# Mutating a minibinder against a bacterial PqqD family protein

A phenylalanine on one of the target's helices sat in a hydrophobic patch beside an exposed β-strand edge. This site, on a bacterial PqqD family protein, was where a 74-residue minibinder was modelled.

Target sequence: MVEATDPEKVQLCSRLRHRTVGDEGVLVHLQNGRVLVVNEVANYCVQALDRQPMTVAELADLVAREFAVEAAQARVDVTAFLEQMRAEQAIESVADANDVRS

Starting binder sequence: SRILEKLEKYIKILEELQKKSPSPEIEENLKFIRNFYNKVKKASENPEKKFGYKVIEVDPEEGVQLKWLLEILQ

Predicted starting complex, target first:
């Protein structure tokens, strides 16, 4: 069980590559061979995570402002999206990545 | 979608190159990109929600072509 008060930052997995085509995205996982095609809002999240690790709250704030979506709805949608990305091994927790190096 | 348009352009480019200078490498890339195009097209026929994403599984033997795909999408 993860503590609800501990901020968890996530980042793109190191083997994930991404390309923007129009406003959509293509994500390629070089290790497991999966390809995800994502829409404009999902691609915006990928671009944000490419710049820096973020928490769900930080990412949801960016989405709510950029797409004029209610903050509570953005939080729900980003949470669900990140869970799907984790299941596809496209994102990882920063703490887990640091453990591998240490 | 812009992805399908870009894939169509590259398919046409490869088809013209295969006519002028046939090679097994071009033929393999045509097979891959046509299959990928069809998978993306089929997935796009199912409407997406706000965040929608599509998982397009490729055969493990296509790893070299995944890197090629990244090059053509740059």
């Amino acid at each position: 069980m993860v503590e609800a008060t501990d901020p968890e930052k996530v980042q793109l997995c190191s083997r994930l590559r991404h390309r923007t085509v129009g406003d959509e995205g293509v994500l390629v996982h070089l290790q497991n061979g999966r390809v995800l095609v994502v829409n404009e809002v999902a691609n915006y999240c990928v671009q944000a995570l490419d710049r820096q690790p973020m928490t769900v709250a930080e990412l949801a704030d960016l989405v709510a402002r950029e797409f004029a979506v209610e903050a509570a709805q953005a939080r729900v949608d980003v949470t669900a999206f990140l869970e799907q990305m984790r299941a596809e091994q496209a994102i990882e927790s920063v703490a887990d990545a640091n453990d591998v190096r240490s | 979608s812009r992805i399908l348009e870009k894939l169509e352009k590259y398919i046409k480019i490869l088809e013209e190159l295969q006519k002028k200078s046939p090679s097994p490498e071009i033929e393999e890339n045509l097979k891959f990109i046509r299959n990928f195009y069809n998978k993306v097209k089929k997935a796009s026929e199912n409407p997406e929600k706000k965040f929608g994403y599509k998982v397009i599984e490729v055969d493990p033997e296509e790893g070299v072509q995944l890197k090629w795909l990244l090059e053509i999408l740059q």

All structures and binding outcomes here were computed, with no affinity measurements behind them.

In the starting model, the binder's strand paired with target Val35 and Val37, and the preceding loop set Phe51 against target Phe81. The binder's first and third helices covered the target's sheet around Val21, Val26 and Val28. Each round mutated the baseline, meaning the best design up to that point.

## Round 1: I3M

I3M was predicted to be detrimental to binding relative to the baseline. Ile3, in the binder's first helix, had rested on target Val21, Glu24 and Val26. Methionine kept the valines but lost Glu24, and binder Val55 left target Glu88. A flexible, unbranched chain may have fitted less snugly.

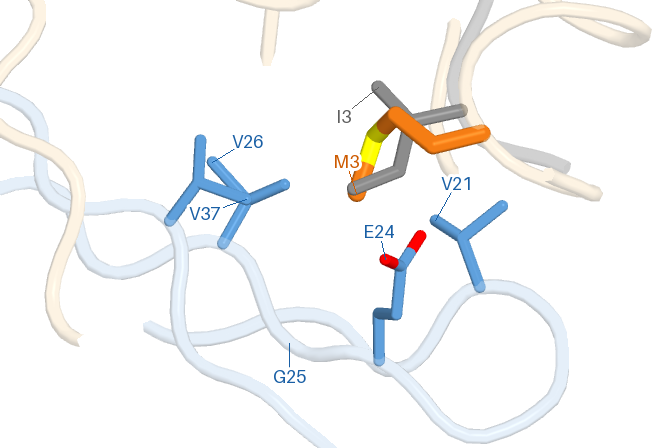
I3M near target Val21, Glu24 and Val26, with the old side chain gray, the new one orange and target residues blue. Here and below, any dashes link polar atoms that lie close in one sampled model; the text follows the consensus of the predictions, so the two can differ.

## Round 2: L66F+L70Q

Following L66F+L70Q, the complex showed severely impaired predicted binding. In the binder's third helix, Leu66 had met target Val28 and Gly33, while Leu70 lay against Arg17, Arg19 and Val28. The variant could not be placed reliably. Extra bulk, added polarity or both may have been responsible.

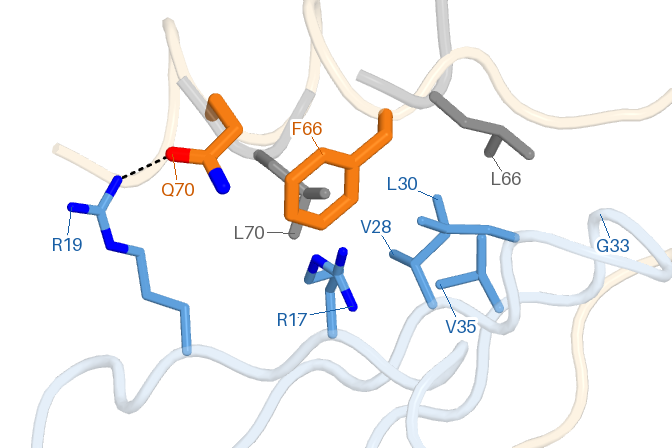
L66F+L70Q near target Arg17, Arg19, Val28 and Gly33.

## Round 3: E48M+K54L

The E48M+K54L change hurt predicted binding. Binder loop residue Glu48 had grazed target Asn39, whereas methionine made no lasting contact. On the binder's strand, Leu54 kept lysine's backbone hydrogen bond to target Val37 and added packing there. That extra contact did not explain the decline, and neither mutation was isolated.

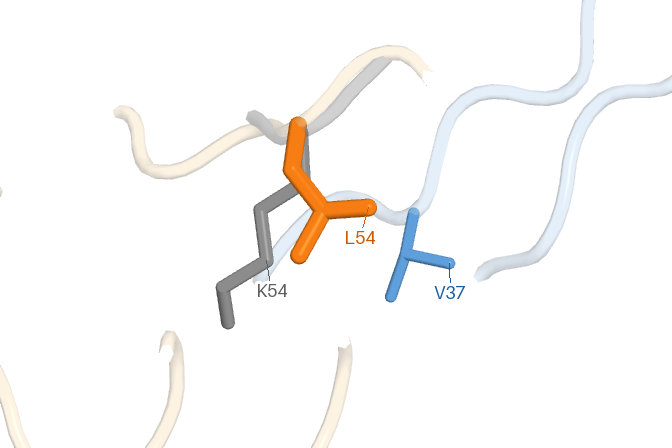
K54L beside target Val37.

## Round 4: L70I

L70I was flagged as probably looser than the baseline. Isoleucine still touched target Arg17, Arg19 and Val28, but the backbone hydrogen bond to Arg19 disappeared, as did the contact between binder Val55 and target Glu88. Branching nearer the backbone may have shifted the helix, suggesting that shape mattered as well as hydrophobicity.

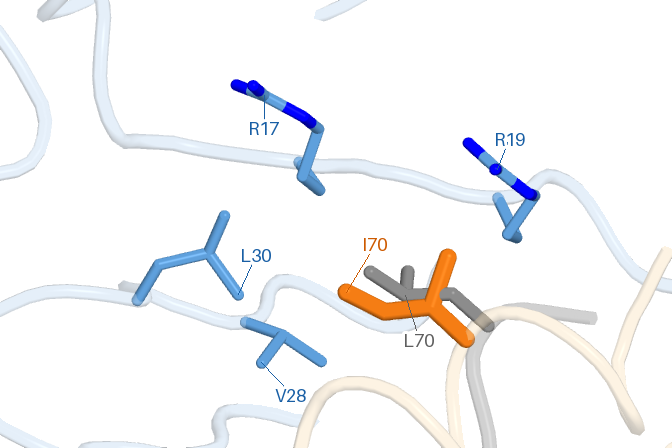
L70I among target Arg17, Arg19 and Val28.

## Round 5: L73Y

The predicted affinity of L73Y showed a steep decline from the baseline. Leu73, near the end of the binder's third helix, had nestled against target Arg19, Val21 and Val26. With tyrosine, no dependable binding pose emerged. A large ring bearing a hydroxyl perhaps did not fit this mostly aliphatic surface.

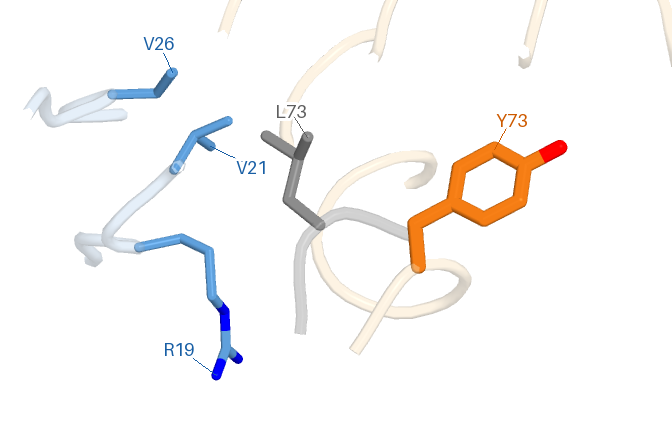
L73Y near target Arg19, Val21 and Val26.

## Round 6: F51L+L70K

The F51L+L70K variant showed far poorer predicted binding, and its placement was uncertain. Binder Phe51 had occupied a pocket lined by target Val41, Ala42, Cys45, Val63, Asp77, Val78 and Phe81. Leucine offered less bulk there, while Lys70 would bring positive charge toward target Arg17 and Arg19. Repulsion was plausible, but the two effects could not be separated.

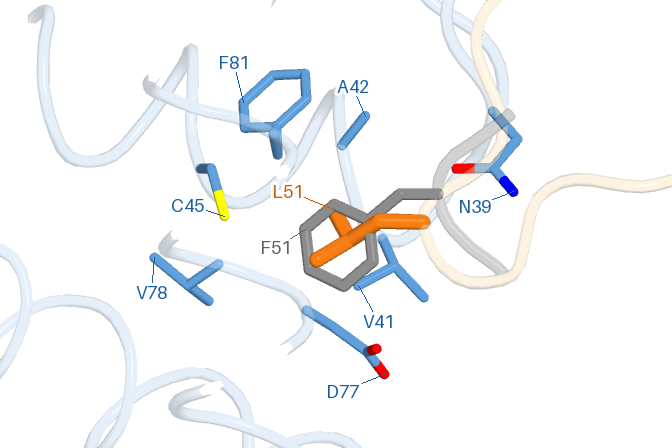
F51L near target Val41, Ala42, Val78 and Phe81.

## Round 7: Y53F

Y53F was predicted to be beneficial for binding and became the baseline. Tyr53, on the binder's strand, had contacted target Leu36, Val38 and Gln84. Phenylalanine kept these and also reached Phe81, Met85 and Glu88, although binder Phe51 lost target Val63. Removing the hydroxyl probably let the ring settle further between the target's strand and helix, without having to bury a polar group.

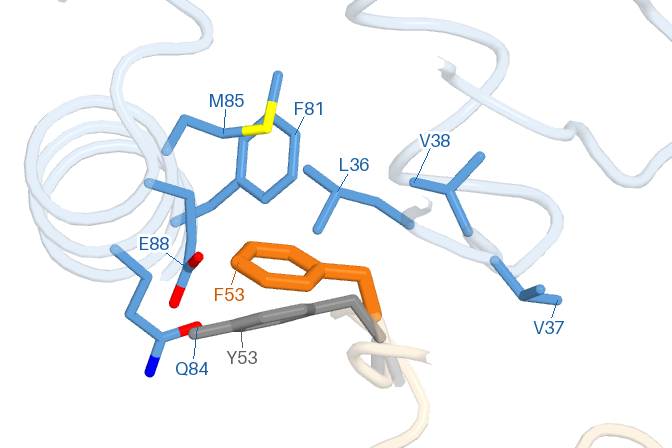
Y53F among target Leu36, Val38, Phe81, Gln84, Met85 and Glu88.

## Round 8: F51I

Following F51I, predicted binding was essentially unchanged, so the baseline stood. Isoleucine retained target Val41, Ala42, Asp77, Val78 and Phe81 but fell short of Cys45. Binder Ile56 also stopped packing against target Val35. The pocket apparently did not require an aromatic ring.

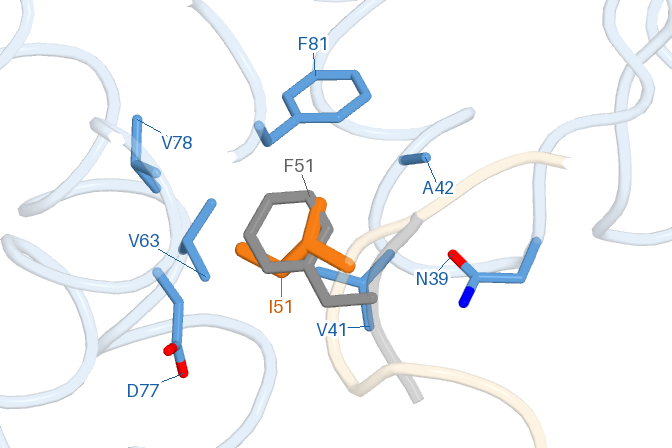
F51I near target Val41, Ala42, Val78 and Phe81.

## Round 9: R2K

The R2K change was about neutral for predicted binding and was not retained. At the start of the binder's first helix, lysine lay against target Val21 and Gly22 just as arginine had. Both offer a long aliphatic stem and a positive tip, which probably made them interchangeable here.

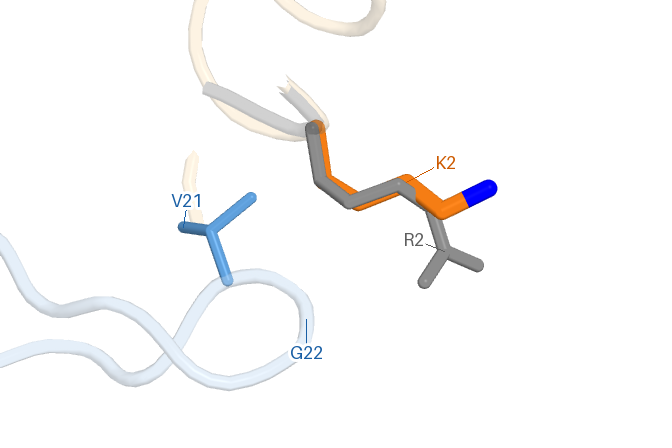
R2K beside target Val21 and Gly22.

## Round 10: K54R+L70A

K54R+L70A was flagged as probably much looser than the baseline. Binder Arg54 preserved the backbone bond to target Val37. Ala70 kept target Arg17, Val28 and its backbone bond to Arg19, but no longer packed against Arg19, and binder Leu73 lost target Val21. The shortened side chain at position 70 was the likelier cause, though it was not tested alone.

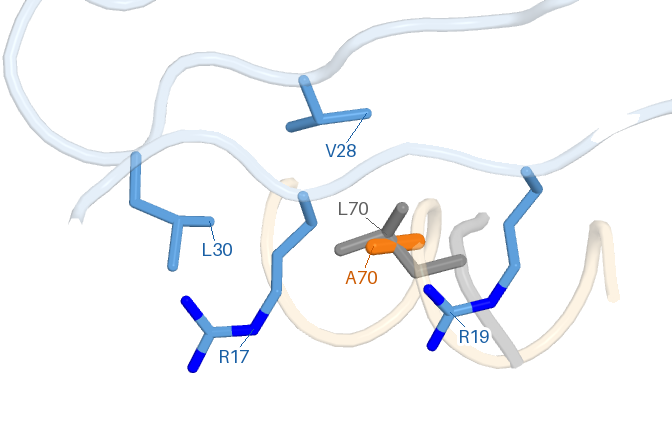
L70A near target Arg17, Arg19 and Val28.

## Round 11: F36Y

For F36Y, predicted affinity fell well below the baseline. Both rings, projecting from the binder's second helix, touched target Val35. However, binder Leu70 lost its backbone bond to target Arg19, and binder Leu73 lost its packing there. The added hydroxyl may have disturbed the seating of the third helix.

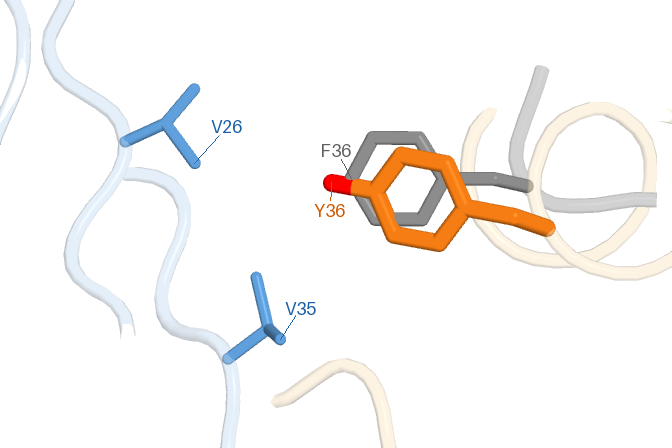
F36Y near target Val26 and Val35.

## Round 12: R2K+K54I

The R2K+K54I variant showed roughly unchanged predicted binding and was set aside. Binder Lys2 again met target Val21 and Gly22. Ile54 kept the backbone bond to target Val37 and added side-chain packing, while binder Ile56 lost its packing against target Val35. As in round 3, a hydrophobic residue at position 54 came with no net gain.

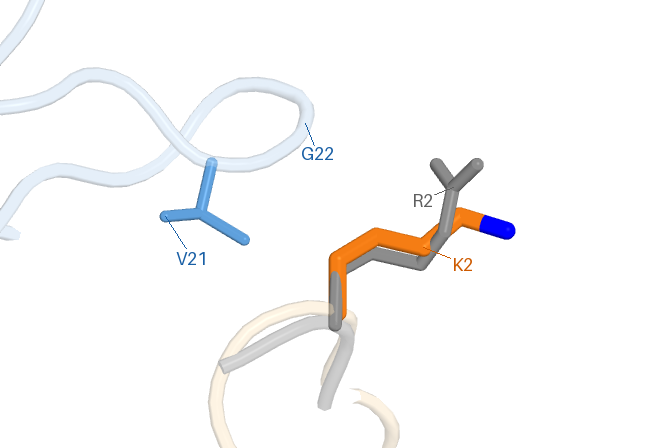
R2K next to target Val21 and Gly22.

## Round 13: F51H+V58R

F51H+V58R was predicted to be highly detrimental. Binder His51 gave up the pocket contacts and only brushed target Asn39. In the loop after the binder's strand, Arg58 traded valine's faint contacts with target Gly33 and Val35 for one with Arg34. Binder Gly52 lost its backbone bond to target Asn39, and Ile56 its packing on target Val35. A polar ring in a greasy pocket and an arginine near another arginine could both have contributed.

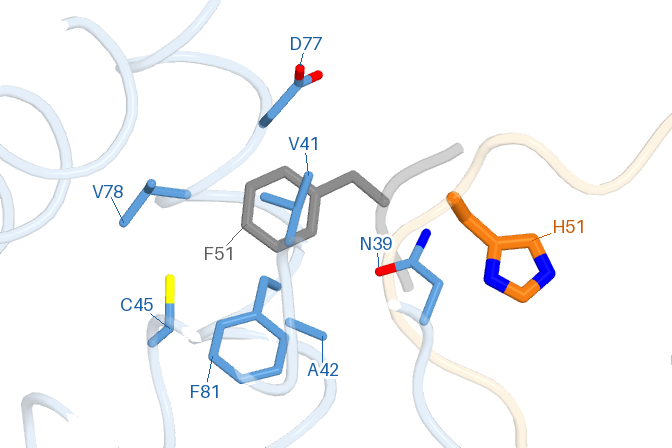
F51H near target Asn39, Val41, Val78 and Phe81.

## Round 14: F36R+F51I

Following F36R+F51I, predicted binding was greatly impaired, with no trustworthy pose. Since F51I alone had been tolerated, suspicion fell on F36R. It replaced the binder's nonpolar ring against target Val35 with a charged chain, which would be costly to bury.

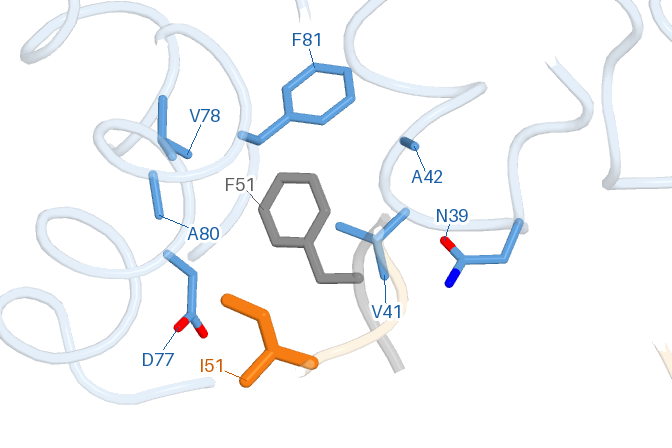
F51I, laid onto the earlier design's pose, near target Val41, Val78 and Phe81.

## Round 15: F53A+I56F

The F53A+I56F change badly hurt predicted binding. Binder Ala53 kept target Val38 and Phe81 and made a backbone bond to Gln84, but lost packing with Leu36, Gln84, Met85 and Glu88. Binder Phe56 held its backbone bond to target Val35 while its packing moved from Val35 to Val37. Emptying the space at position 53 probably mattered, although I56F could have shared the blame.

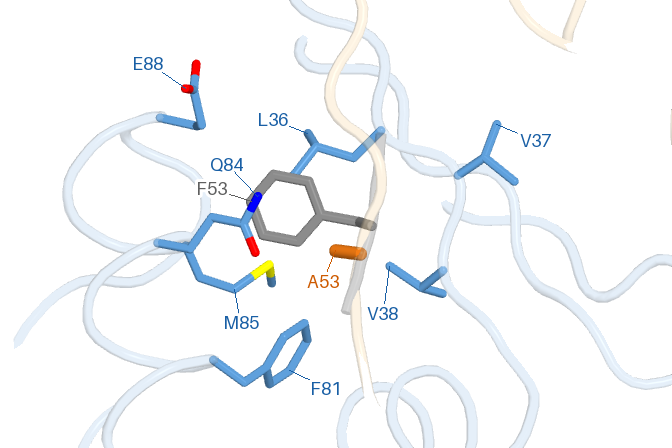
F53A among target Leu36, Val38, Phe81, Gln84 and Met85.

## Round 16: I3N+F36Y

I3N+F36Y was flagged as probably far looser than the baseline, and its binding mode remained unresolved. Asparagine put a polar amide where binder Ile3 had covered target Val21 and Val26. F36Y, facing target Val35, had already been damaging alone, so the cost of I3N could not be judged.

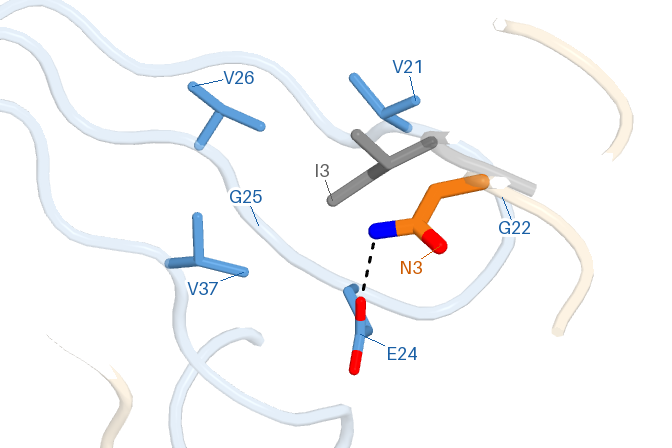
I3N near target Val21, Glu24 and Val26.

## Round 17: F51I+V58P

The predicted affinity of F51I+V58P was an improvement over the baseline, and both mutations were carried forward. Binder Ile51 sat as in round 8. Pro58 packed against target Val35, which valine had only skimmed, while binder Leu73 lost target Val21. Because F51I alone had been neutral, the gain pointed to proline, possibly in concert with isoleucine. Its ring may have stiffened the loop as well as supplying contact.

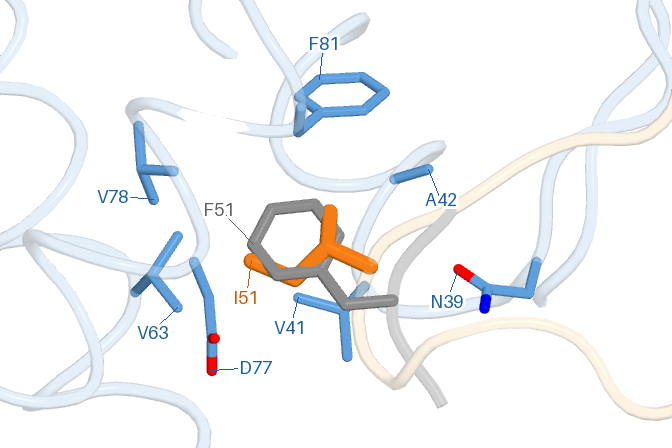
F51I among target Val41, Ala42, Val78 and Phe81.

## Round 18: R2K+K49P

The R2K+K49P variant showed better predicted binding and became the baseline. Binder Lys2 kept target Val21 and Gly22 and gained a backbone bond to Glu24. Binder Pro49 preserved lysine's backbone bond to target Asn39. R2K had been neutral earlier, so proline may have helped by ordering the loop leading to Ile51, but K49P was not tested alone.

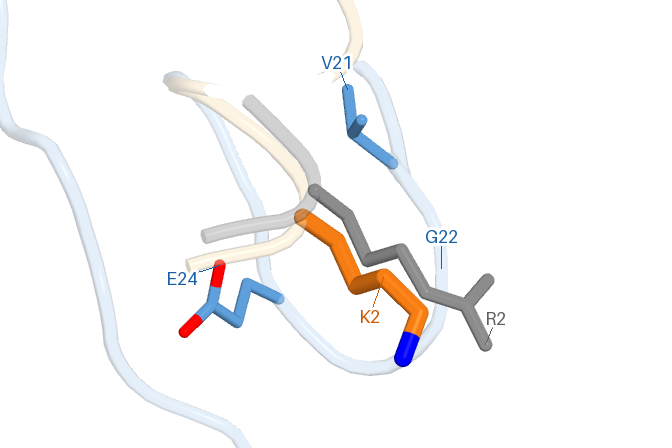
R2K near target Val21, Gly22 and Glu24.

## Round 19: L70Q

L70Q was predicted to be strongly detrimental. Glutamine still touched target Arg17 and Val28 but lost both packing and the backbone bond with Arg19, and binder Leu73 also lost that arginine. The amide was probably a poor partner for Val28 and the arginines' aliphatic stems. This mutation alone might have accounted for the decline in round 2.

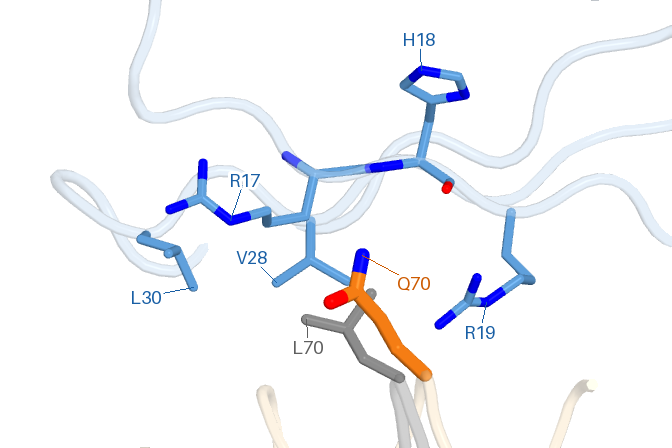
L70Q near target Arg17, Arg19 and Val28.

## The final design

The best design came from round 18 and carried R2K+K49P+F51I+Y53F+V58P. It was predicted to bind far better than the start, with a confidently modelled interface.

Final binder sequence: SKILEKLEKYIKILEELQKKSPSPEIEENLKFIRNFYNKVKKASENPEPKIGFKVIEPDPEEGVQLKWLLEILQ

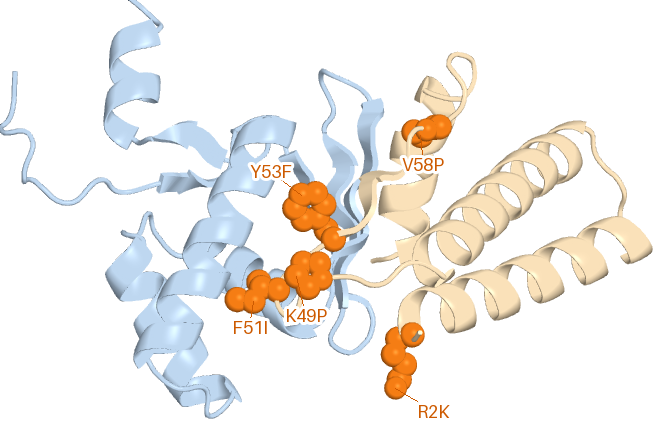
The whole final complex, with the target pale blue, the binder pale orange and side chains that differ from the start as orange spheres.

## What this target wants from a binder

The predictions favored a binder strand paired with the target's edge, with Gly52, Lys54 and Ile56 bonding through their backbones to target Asn39, Val37 and Val35. Beside target Phe81, they favored phenylalanine or isoleucine at binder position 51, and phenylalanine over tyrosine at 53. Designs with prolines in the flanking loops, at 49 and 58, fared better, though each proline arrived with another mutation.

On the target's sheet, the models preferred binder Ile3 against Val21 and Val26, Phe36 against Val35, and Leu70 and Leu73 along Arg19. Binder Leu66 on target Val28 and the salt bridge from binder Glu57 to target Arg34 persisted, but neither was tested alone. Binder position 2 accepted arginine or lysine, and extra packing at 54 showed no clear benefit.

The predictions argued against tyrosine at binder positions 36 and 73 and, less conclusively, against charge at 36, histidine at 51 or alanine at 53. Above all they favored keeping Leu70, since every variant that replaced it, even with isoleucine, was predicted to bind less well.